# Fitting a minibinder to an amino acid kinase domain

An exposed strand backbone needs hydrogen-bond partners, nonpolar side chains need cover from water, and nearby charges must be accommodated. All these demands meet at one site on the target, an aspartate/glutamate/uridylate kinase domain-containing protein from a Verrucomicrobiota bacterium.

Target sequence: MAKRWVIKLGSGLLTRKDGKVDRVQIGRIADQVAQLMKKDIQVVIVTSGAVAAGMTAMGLDKRPKEARELQACATVGQPELMSEYGKHFRRHKLLGAQMLLTYWDLDSRACTRNARATLDLLLTRKRFVPIINENDAIADGGGRLARHSFRHRWLDDQV

Starting 94-residue minibinder: SDDPVIDLNGDDVDLALAFLLILQAFEAAEDGDFDELRRLLRRAIRIARRHRGRYSRRYLRFFRRLARALDRGDYRAIKRILDRVMRRQRRRRR

Co-folded model of the target and the binder:
Amino acid sequence: MAKRWVIKLGSGLLTRKDGKVDRVQIGRIADQVAQLMKKDIQVVIVTSGAVAAGMTAMGLDKRPKEARELQACATVGQPELMSEYGKHFRRHKLLGAQMLLTYWDLDSRACTRNARATLDLLLTRKRFVPIINENDAIADGGGRLARHSFRHRWLDDQV
Amino acid sequence: SDDPVIDLNGDDVDLALAFLLILQAFEAAEDGDFDELRRLLRRAIRIARRHRGRYSRRYLRFFRRLARALDRGDYRAIKRILDRVMRRQRRRRR
């Protein structure tokens, strides 16, 4: 039986109705991931919500339509989201391990190979929870590149 | 690789957590650990029952069917139910 799980978290689970990151829900998810790891299950998180976290931090009332503006929001929001995961994983003596991927990484065989090797190392050491950003700025409204990348679902194939 | 990809969507973390418990129960059943299987299923069902009024009829039927099989000690039925869940998760990857 497979011992490695990819858990993809939709933004609805990670954000409150007011658009803010739901710290309580992230903590509950982290608690469950810690239980999985106690059972020797390797876990990779594919997270979302960076754009929403960025919108809140930047004081934006509406989701930007331009890809560059969405990417800017995700850049601001991503550290906030990772900090929240990190806080909850530390309570379990675990480390959230952010993996930074760009558009160009998704199309390169060399980058894909390196990303897989890094994931394998982190997962075999049992202290780490890799957290991959499902790039909301690209996937939900950023344009054709974002939809193309998720249409192939290469992250699911790499794990 | 047949590693499961678990896509947790929607806005209800309790239901998402209940499904994670169901997947752990699948692992316990594969390992033949029926004490752990029962513990995980009871916890998942308890969580799902707390929120039954806000979720799809399909999920409620699933948990009700699972609860009945658990009450009867019908582990063949439980395994069939859990195998169906795993087949659906693998299809969503494709």
């Amino acid at each position: 039986m497979a011992k490695r799980w990819v858990i993809k978290l939709g933004s609805g689970l990670l954000t409150r109705k007011d658009g803010k990151v739901d710290r309580v829900q992230i903590g509950r998810i982290a608690d469950q991931v810690a239980q999985l790891m106690k059972k020797d299950i390797q876990v990779v998180i594919v997270t979302s919500g960076a754009v929403a976290a960025g919108m809140t931090a930047m004081g934006l009332d509406k989701r930007p339509k331009e890809a560059r503006e969405l990417q800017a929001c995700a850049t601001v929001g991503q550290p906030e989201l990772m900090s929240e995961y990190g806080k909850h994983f530390r309570r379990h003596k675990l480390l959230g391990a952010q993996m930074l991927l760009t558009y160009w990484d998704l199309d390169s065989r060399a980058c894909t190979r390196n990303a897989r090797a890094t994931l394998d190392l982190l997962l075999t050491r049992k202290r780490f929870v890799p957290i991959i950003n499902e790039n909301d700025a690209i996937a939900d409204g950023g344009g054709r590149l974002a939809r193309h990348s998720f249409r192939h679902r290469w992250l699911d194939d790499q794990v | 690789s047949d590693d499961p990809v678990i896509d947790l969507n929607g806005d209800d973390v309790d239901l998402a957590l209940a499904f994670l418990l169901i997947l752990q129960a699948f692992e316990a059943a594969e390992d033949g650990d029926f004490d752990e299987l029962r513990r995980l299923l009871r916890r998942a069902i308890r969580i799902a029952r707390r929120h039954r009024g806000r979720y799809s009829r399909r999920y409620l039927r699933f948990f009700r069917r699972l609860a009945r099989a658990l009450d009867r000690g019908d582990y063949r039925a439980i395994k069939r139910i859990l195998d169906r869940v795993m087949r659906r998760q693998r299809r969503r990857r494709r």

Every structure and binding change described here was computed, not measured.

In the starting model, the binder's strand paired with the target strand around V6 and K8, while its first helix lay against target W5 and the helix bearing R28, Q32 and L36. Each mutant carried one substitution in the binder and was compared with the reference, the best design up to that point.

## 1. P4R

Binder P4, in the strand, rested on target W5 and made a backbone hydrogen bond with target V6. With arginine there, the mutant was predicted to bind more tightly and became the reference. It kept those contacts and added a backbone hydrogen bond with target R4. Proline lacks an amide hydrogen, so replacing it probably helped extend the strand pairing.

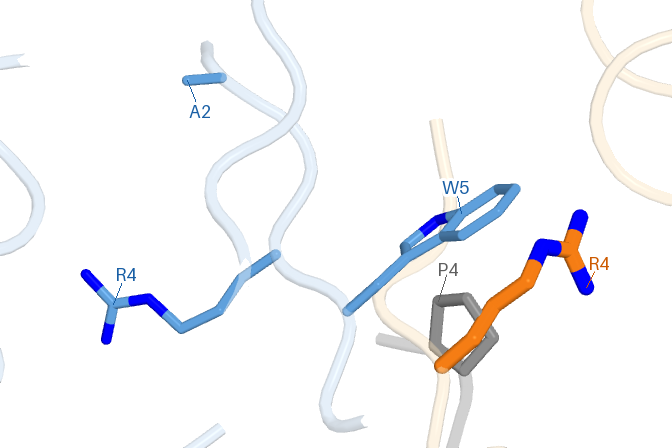
P4R beside target A2, R4 and W5, with the old side chain gray, the new one orange and target residues blue. Here and below, any dashes link polar atoms that lie close in one sampled model; a bond that most other predictions lack is treated as absent in the text.

## 2. L41V

Binder L41, in the second helix, had no lasting contact with the target. Computed binding went down with valine, which made none either. The interface offered no explanation, though valine's poorer helix propensity may have mattered.

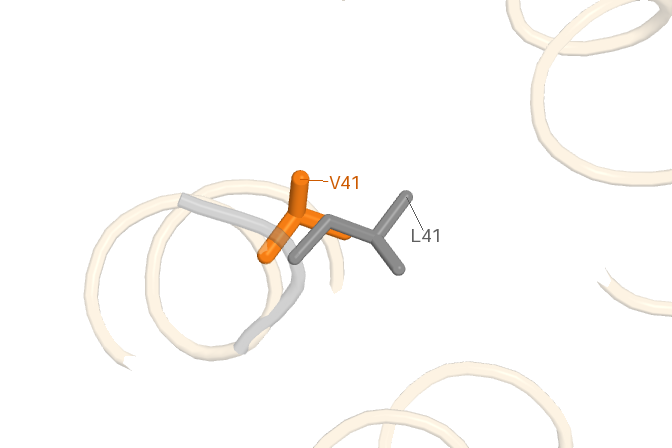
L41V, with no target residue near enough to draw.

## 3. L17Y

Binder L17, in the first helix, lay against target R28, I29 and Q32, with a backbone hydrogen bond to Q32. The tyrosine mutant was predicted to bind much more weakly. No reliable binding arrangement emerged, so crowding by the larger ring was only a conjecture.

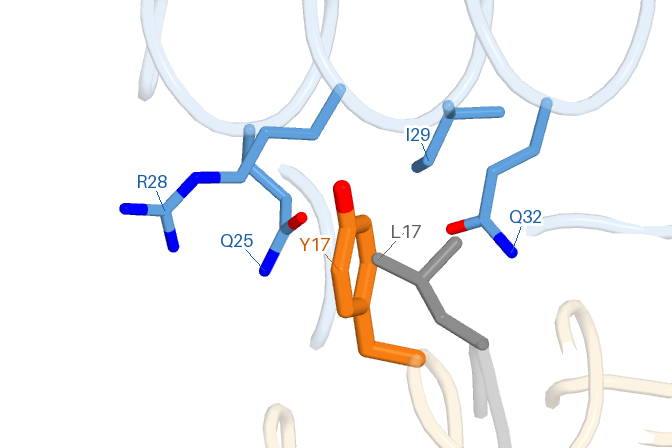
L17Y with target Q25, R28, I29 and Q32.

## 4. Q24H

Farther along that helix, binder Q24 touched target W5 and L36 and hydrogen-bonded to K39. Histidine sent computed binding sharply down. The mutant's placement was too uncertain to assign contacts, but a rigid ring may have been a poor substitute for a flexible amide.

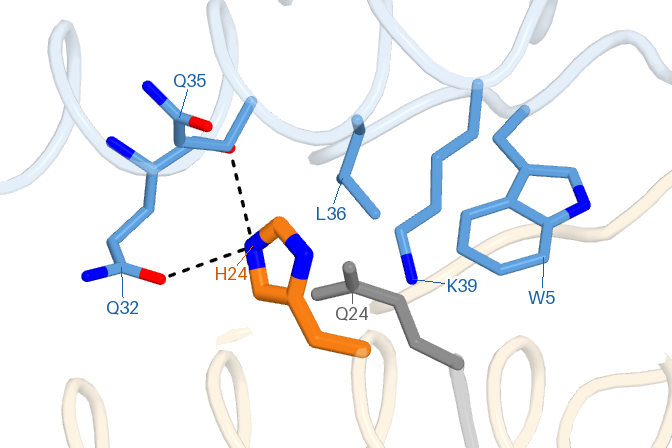
Q24H among target W5, Q32, Q35, L36 and K39.

## 5. I6L

Binder I6 contacted target W5 and paired through its backbone with V6 and K8. Its isomer leucine was predicted to bind more weakly. Those contacts survived, but the binder shifted, and its D3 and R4 lost their hydrogen bonds to target R4. Isoleucine's β-branched shape, well suited to strands, probably held the pairing better.

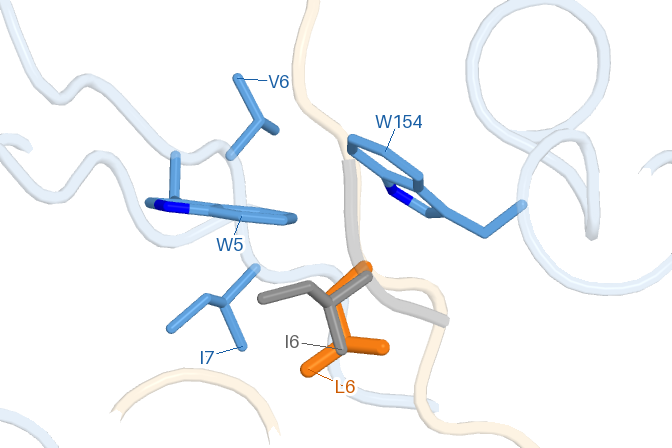
I6L near target W5, V6, I7 and W154.

## 6. E27Q

Binder E27, in the first helix, lay against target K3 and W5 and formed a salt bridge with K3. Computed binding went up with glutamine, and the reference became P4R+E27Q. Q27 hydrogen-bonded to target K3 and touched K39 and I41, while binder F26 gained contact with target W5. A neutral amide costs less to remove from water than a carboxylate, which may have offset the lost salt bridge.

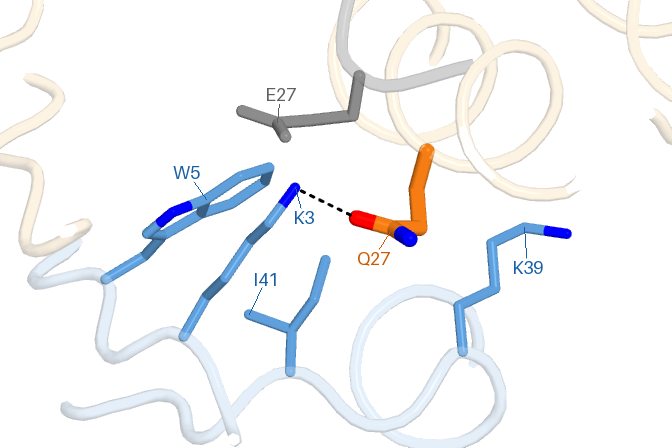
E27Q with target K3, W5, K39 and I41.

## 7. V5A

In the strand, binder V5 leaned on target K8 and L155. The alanine mutant was predicted to bind more weakly. A5 only grazed target V6 and D156, and the salt bridge from binder D7 to target K8 disappeared. The loss of both bulk and strand preference was a likely cause.

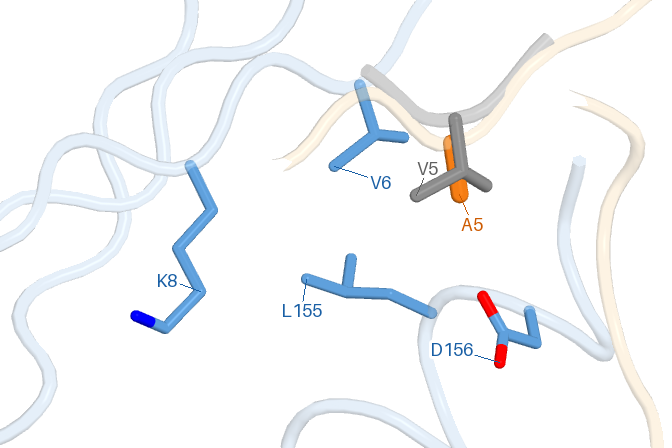
V5A near target V6, K8, L155 and D156.

## 8. D3W

Binder D3, in the loop before the strand, brushed target R4. Tryptophan lowered computed binding, even though it reached target R4, V6, V44, L123, Q158 and V159. Binder D7 lost its salt bridge to target K8, and binder Q24 its hydrogen bond to target Q32. The added packing apparently did not repay these losses and the removal of a negative charge beside an arginine.

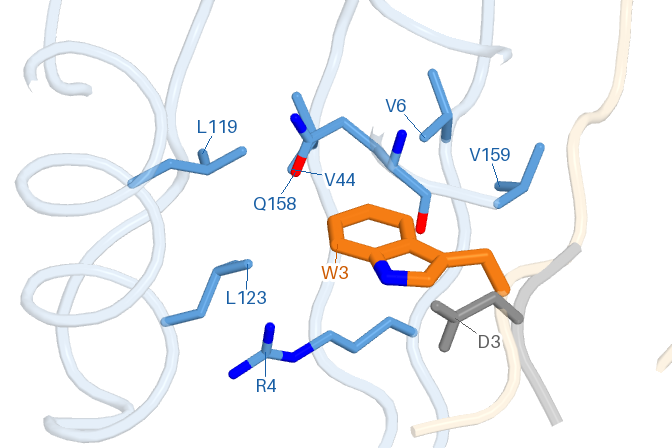
D3W among target R4, V6, V44, L123, Q158 and V159.

## 9. R4I

Binder R4 paired through its backbone with target R4 and V6 and covered W5. With isoleucine, the design was predicted to bind far more weakly. All these contacts remained, so an available amide hydrogen was evidently not sufficient. Binder F26 lost contact with target W5, hinting that arginine's long, flexible chain better accommodated the neighboring helix.

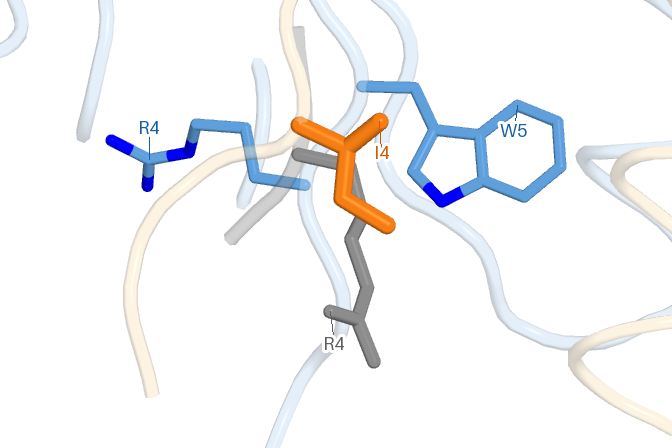
R4I beside target R4 and W5.

## 10. V13N

Binder V13, early in the first helix, sat against target Q25. Computed binding fell steeply with asparagine. N13 touched target L13 instead, and both the backbone bond from binder L8 to target G10 and the salt bridge from binder D14 to target R28 were lost. A polar side chain probably unsettled the junction of strand and helix.

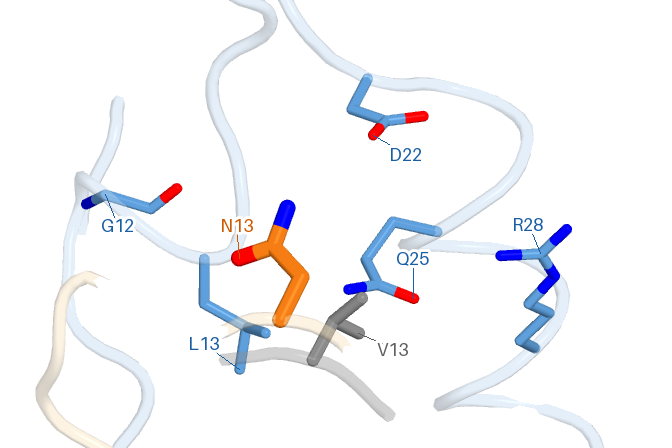
V13N with target G12, L13, D22, Q25 and R28.

## 11. R91Q

Binder R91, in the C-terminal tail, had no persistent target partner. The glutamine mutant was predicted to bind more tightly, making P4R+E27Q+R91Q the reference. Q91 had no partner either, but binder R90 gained a salt bridge with target D156, while binder R92 approached the like-charged target R4. The benefit was presumably indirect, with reduced charge letting the arginine-rich tail settle differently.

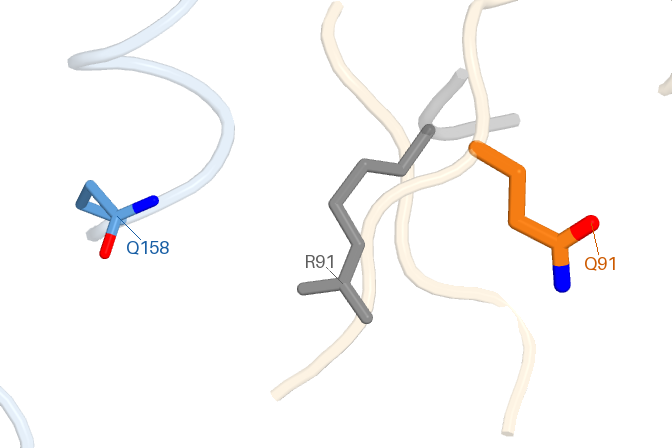
R91Q near target Q158.

## 12. Q24H

In this reference, binder Q24 hydrogen-bonded to target Q32 and touched Q35, L36 and K39. Computed binding again dropped sharply with histidine. H24 bonded to the side chain and backbone of target Q32 and retained Q35 and L36, but no longer reached K39. Glutamine's reach may have mattered, though the contacts hardly explained so large a drop.

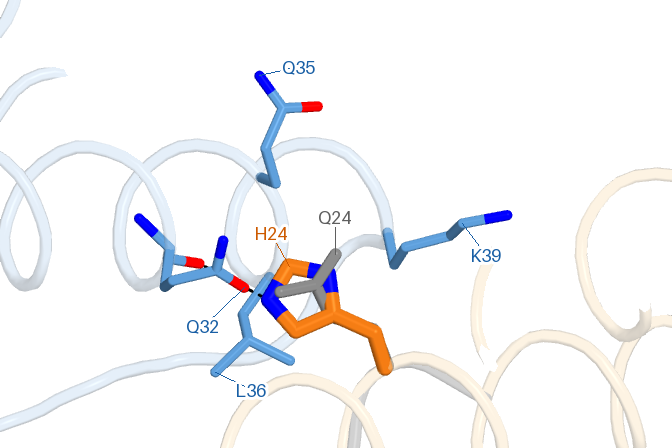
Q24H with target Q32, Q35, L36 and K39.

## 13. L17Y

Binder L17 now rested on target R28 and I29. Tyrosine was once more predicted to bind much more weakly. Y17 touched target R28 and Q32 and hydrogen-bonded to Q32, but lost I29. The new polar bond was probably a poor exchange for leucine's compact nonpolar fit.

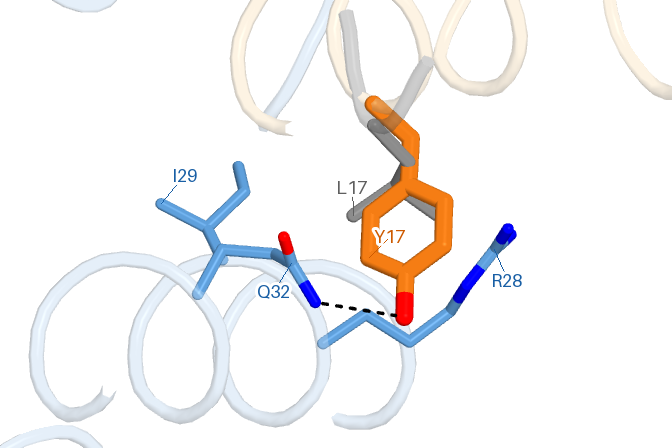
L17Y beside target R28, I29 and Q32.

## 14. D3N

Binder D3 touched target R4 and hydrogen-bonded to its backbone. Computed binding went down with asparagine. N3 kept the hydrogen bond and contacted target V159, but binder R90 lost its salt bridge to target D156. Like tryptophan, asparagine removed the negative charge, suggesting that this charge was useful near target R4.

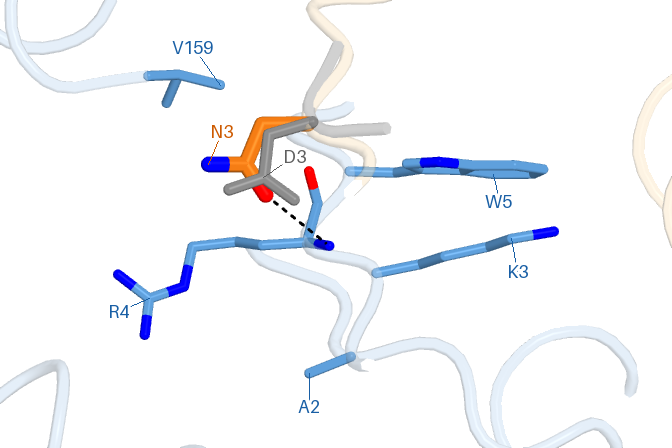
D3N with target A2, K3, R4, W5 and V159.

## 15. L23A

Binder L23, in the first helix, spanned target W5 and L36. The alanine mutant was predicted to bind far more weakly. A23 reached only W5, while binder F26 lost contact with target W5 and binder Q27 lost its hydrogen bond to target K3. Leucine probably anchored this stretch of helix.

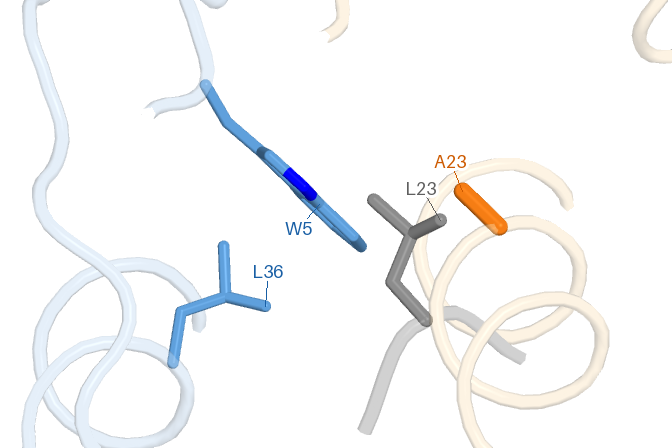
L23A beside target W5 and L36.

## What the predictions favor

The best design was P4R+E27Q+R91Q, predicted to bind far more tightly than the start, with a confidently modelled interface.

Final sequence: SDDRVIDLNGDDVDLALAFLLILQAFQAAEDGDFDELRRLLRRAIRIARRHRGRYSRRYLRFFRRLARALDRGDYRAIKRILDRVMRRQRQRRR

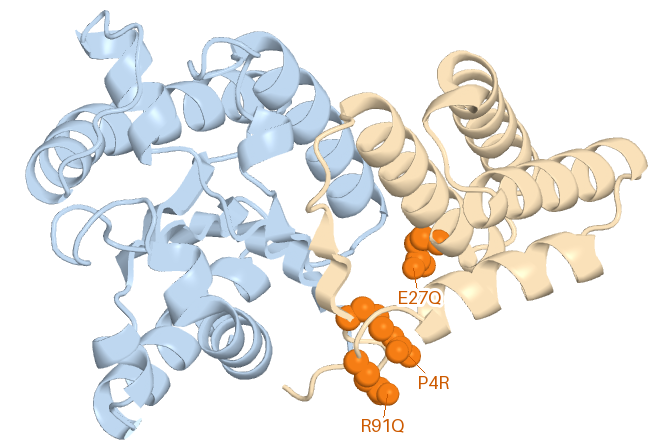
The final complex, with the target pale blue, the binder pale orange and side chains differing from the start shown as orange spheres.

For this target, the predictions favor a binder strand paired with target R4, V6 and K8, with arginine at binder position 4, β-branched residues at 5 and 6, and aspartate just before them at 3. The adjoining helix is best served by aliphatic side chains: V13 against target Q25, L17 against target R28 and I29, and L23 across target W5 and L36. Flexible, neutral glutamines suit binder positions 24 and 27, facing target Q32, K39 and K3. Away from direct contact, the models prefer leucine at 41 and glutamine at 91.

The predictions argue against proline or isoleucine at binder position 4, shortened side chains at 5 and 23, leucine at 6, asparagine at 13, rings at 17 and 24, and removal of the charge at 3. Extra contacts alone did not ensure tighter predicted binding.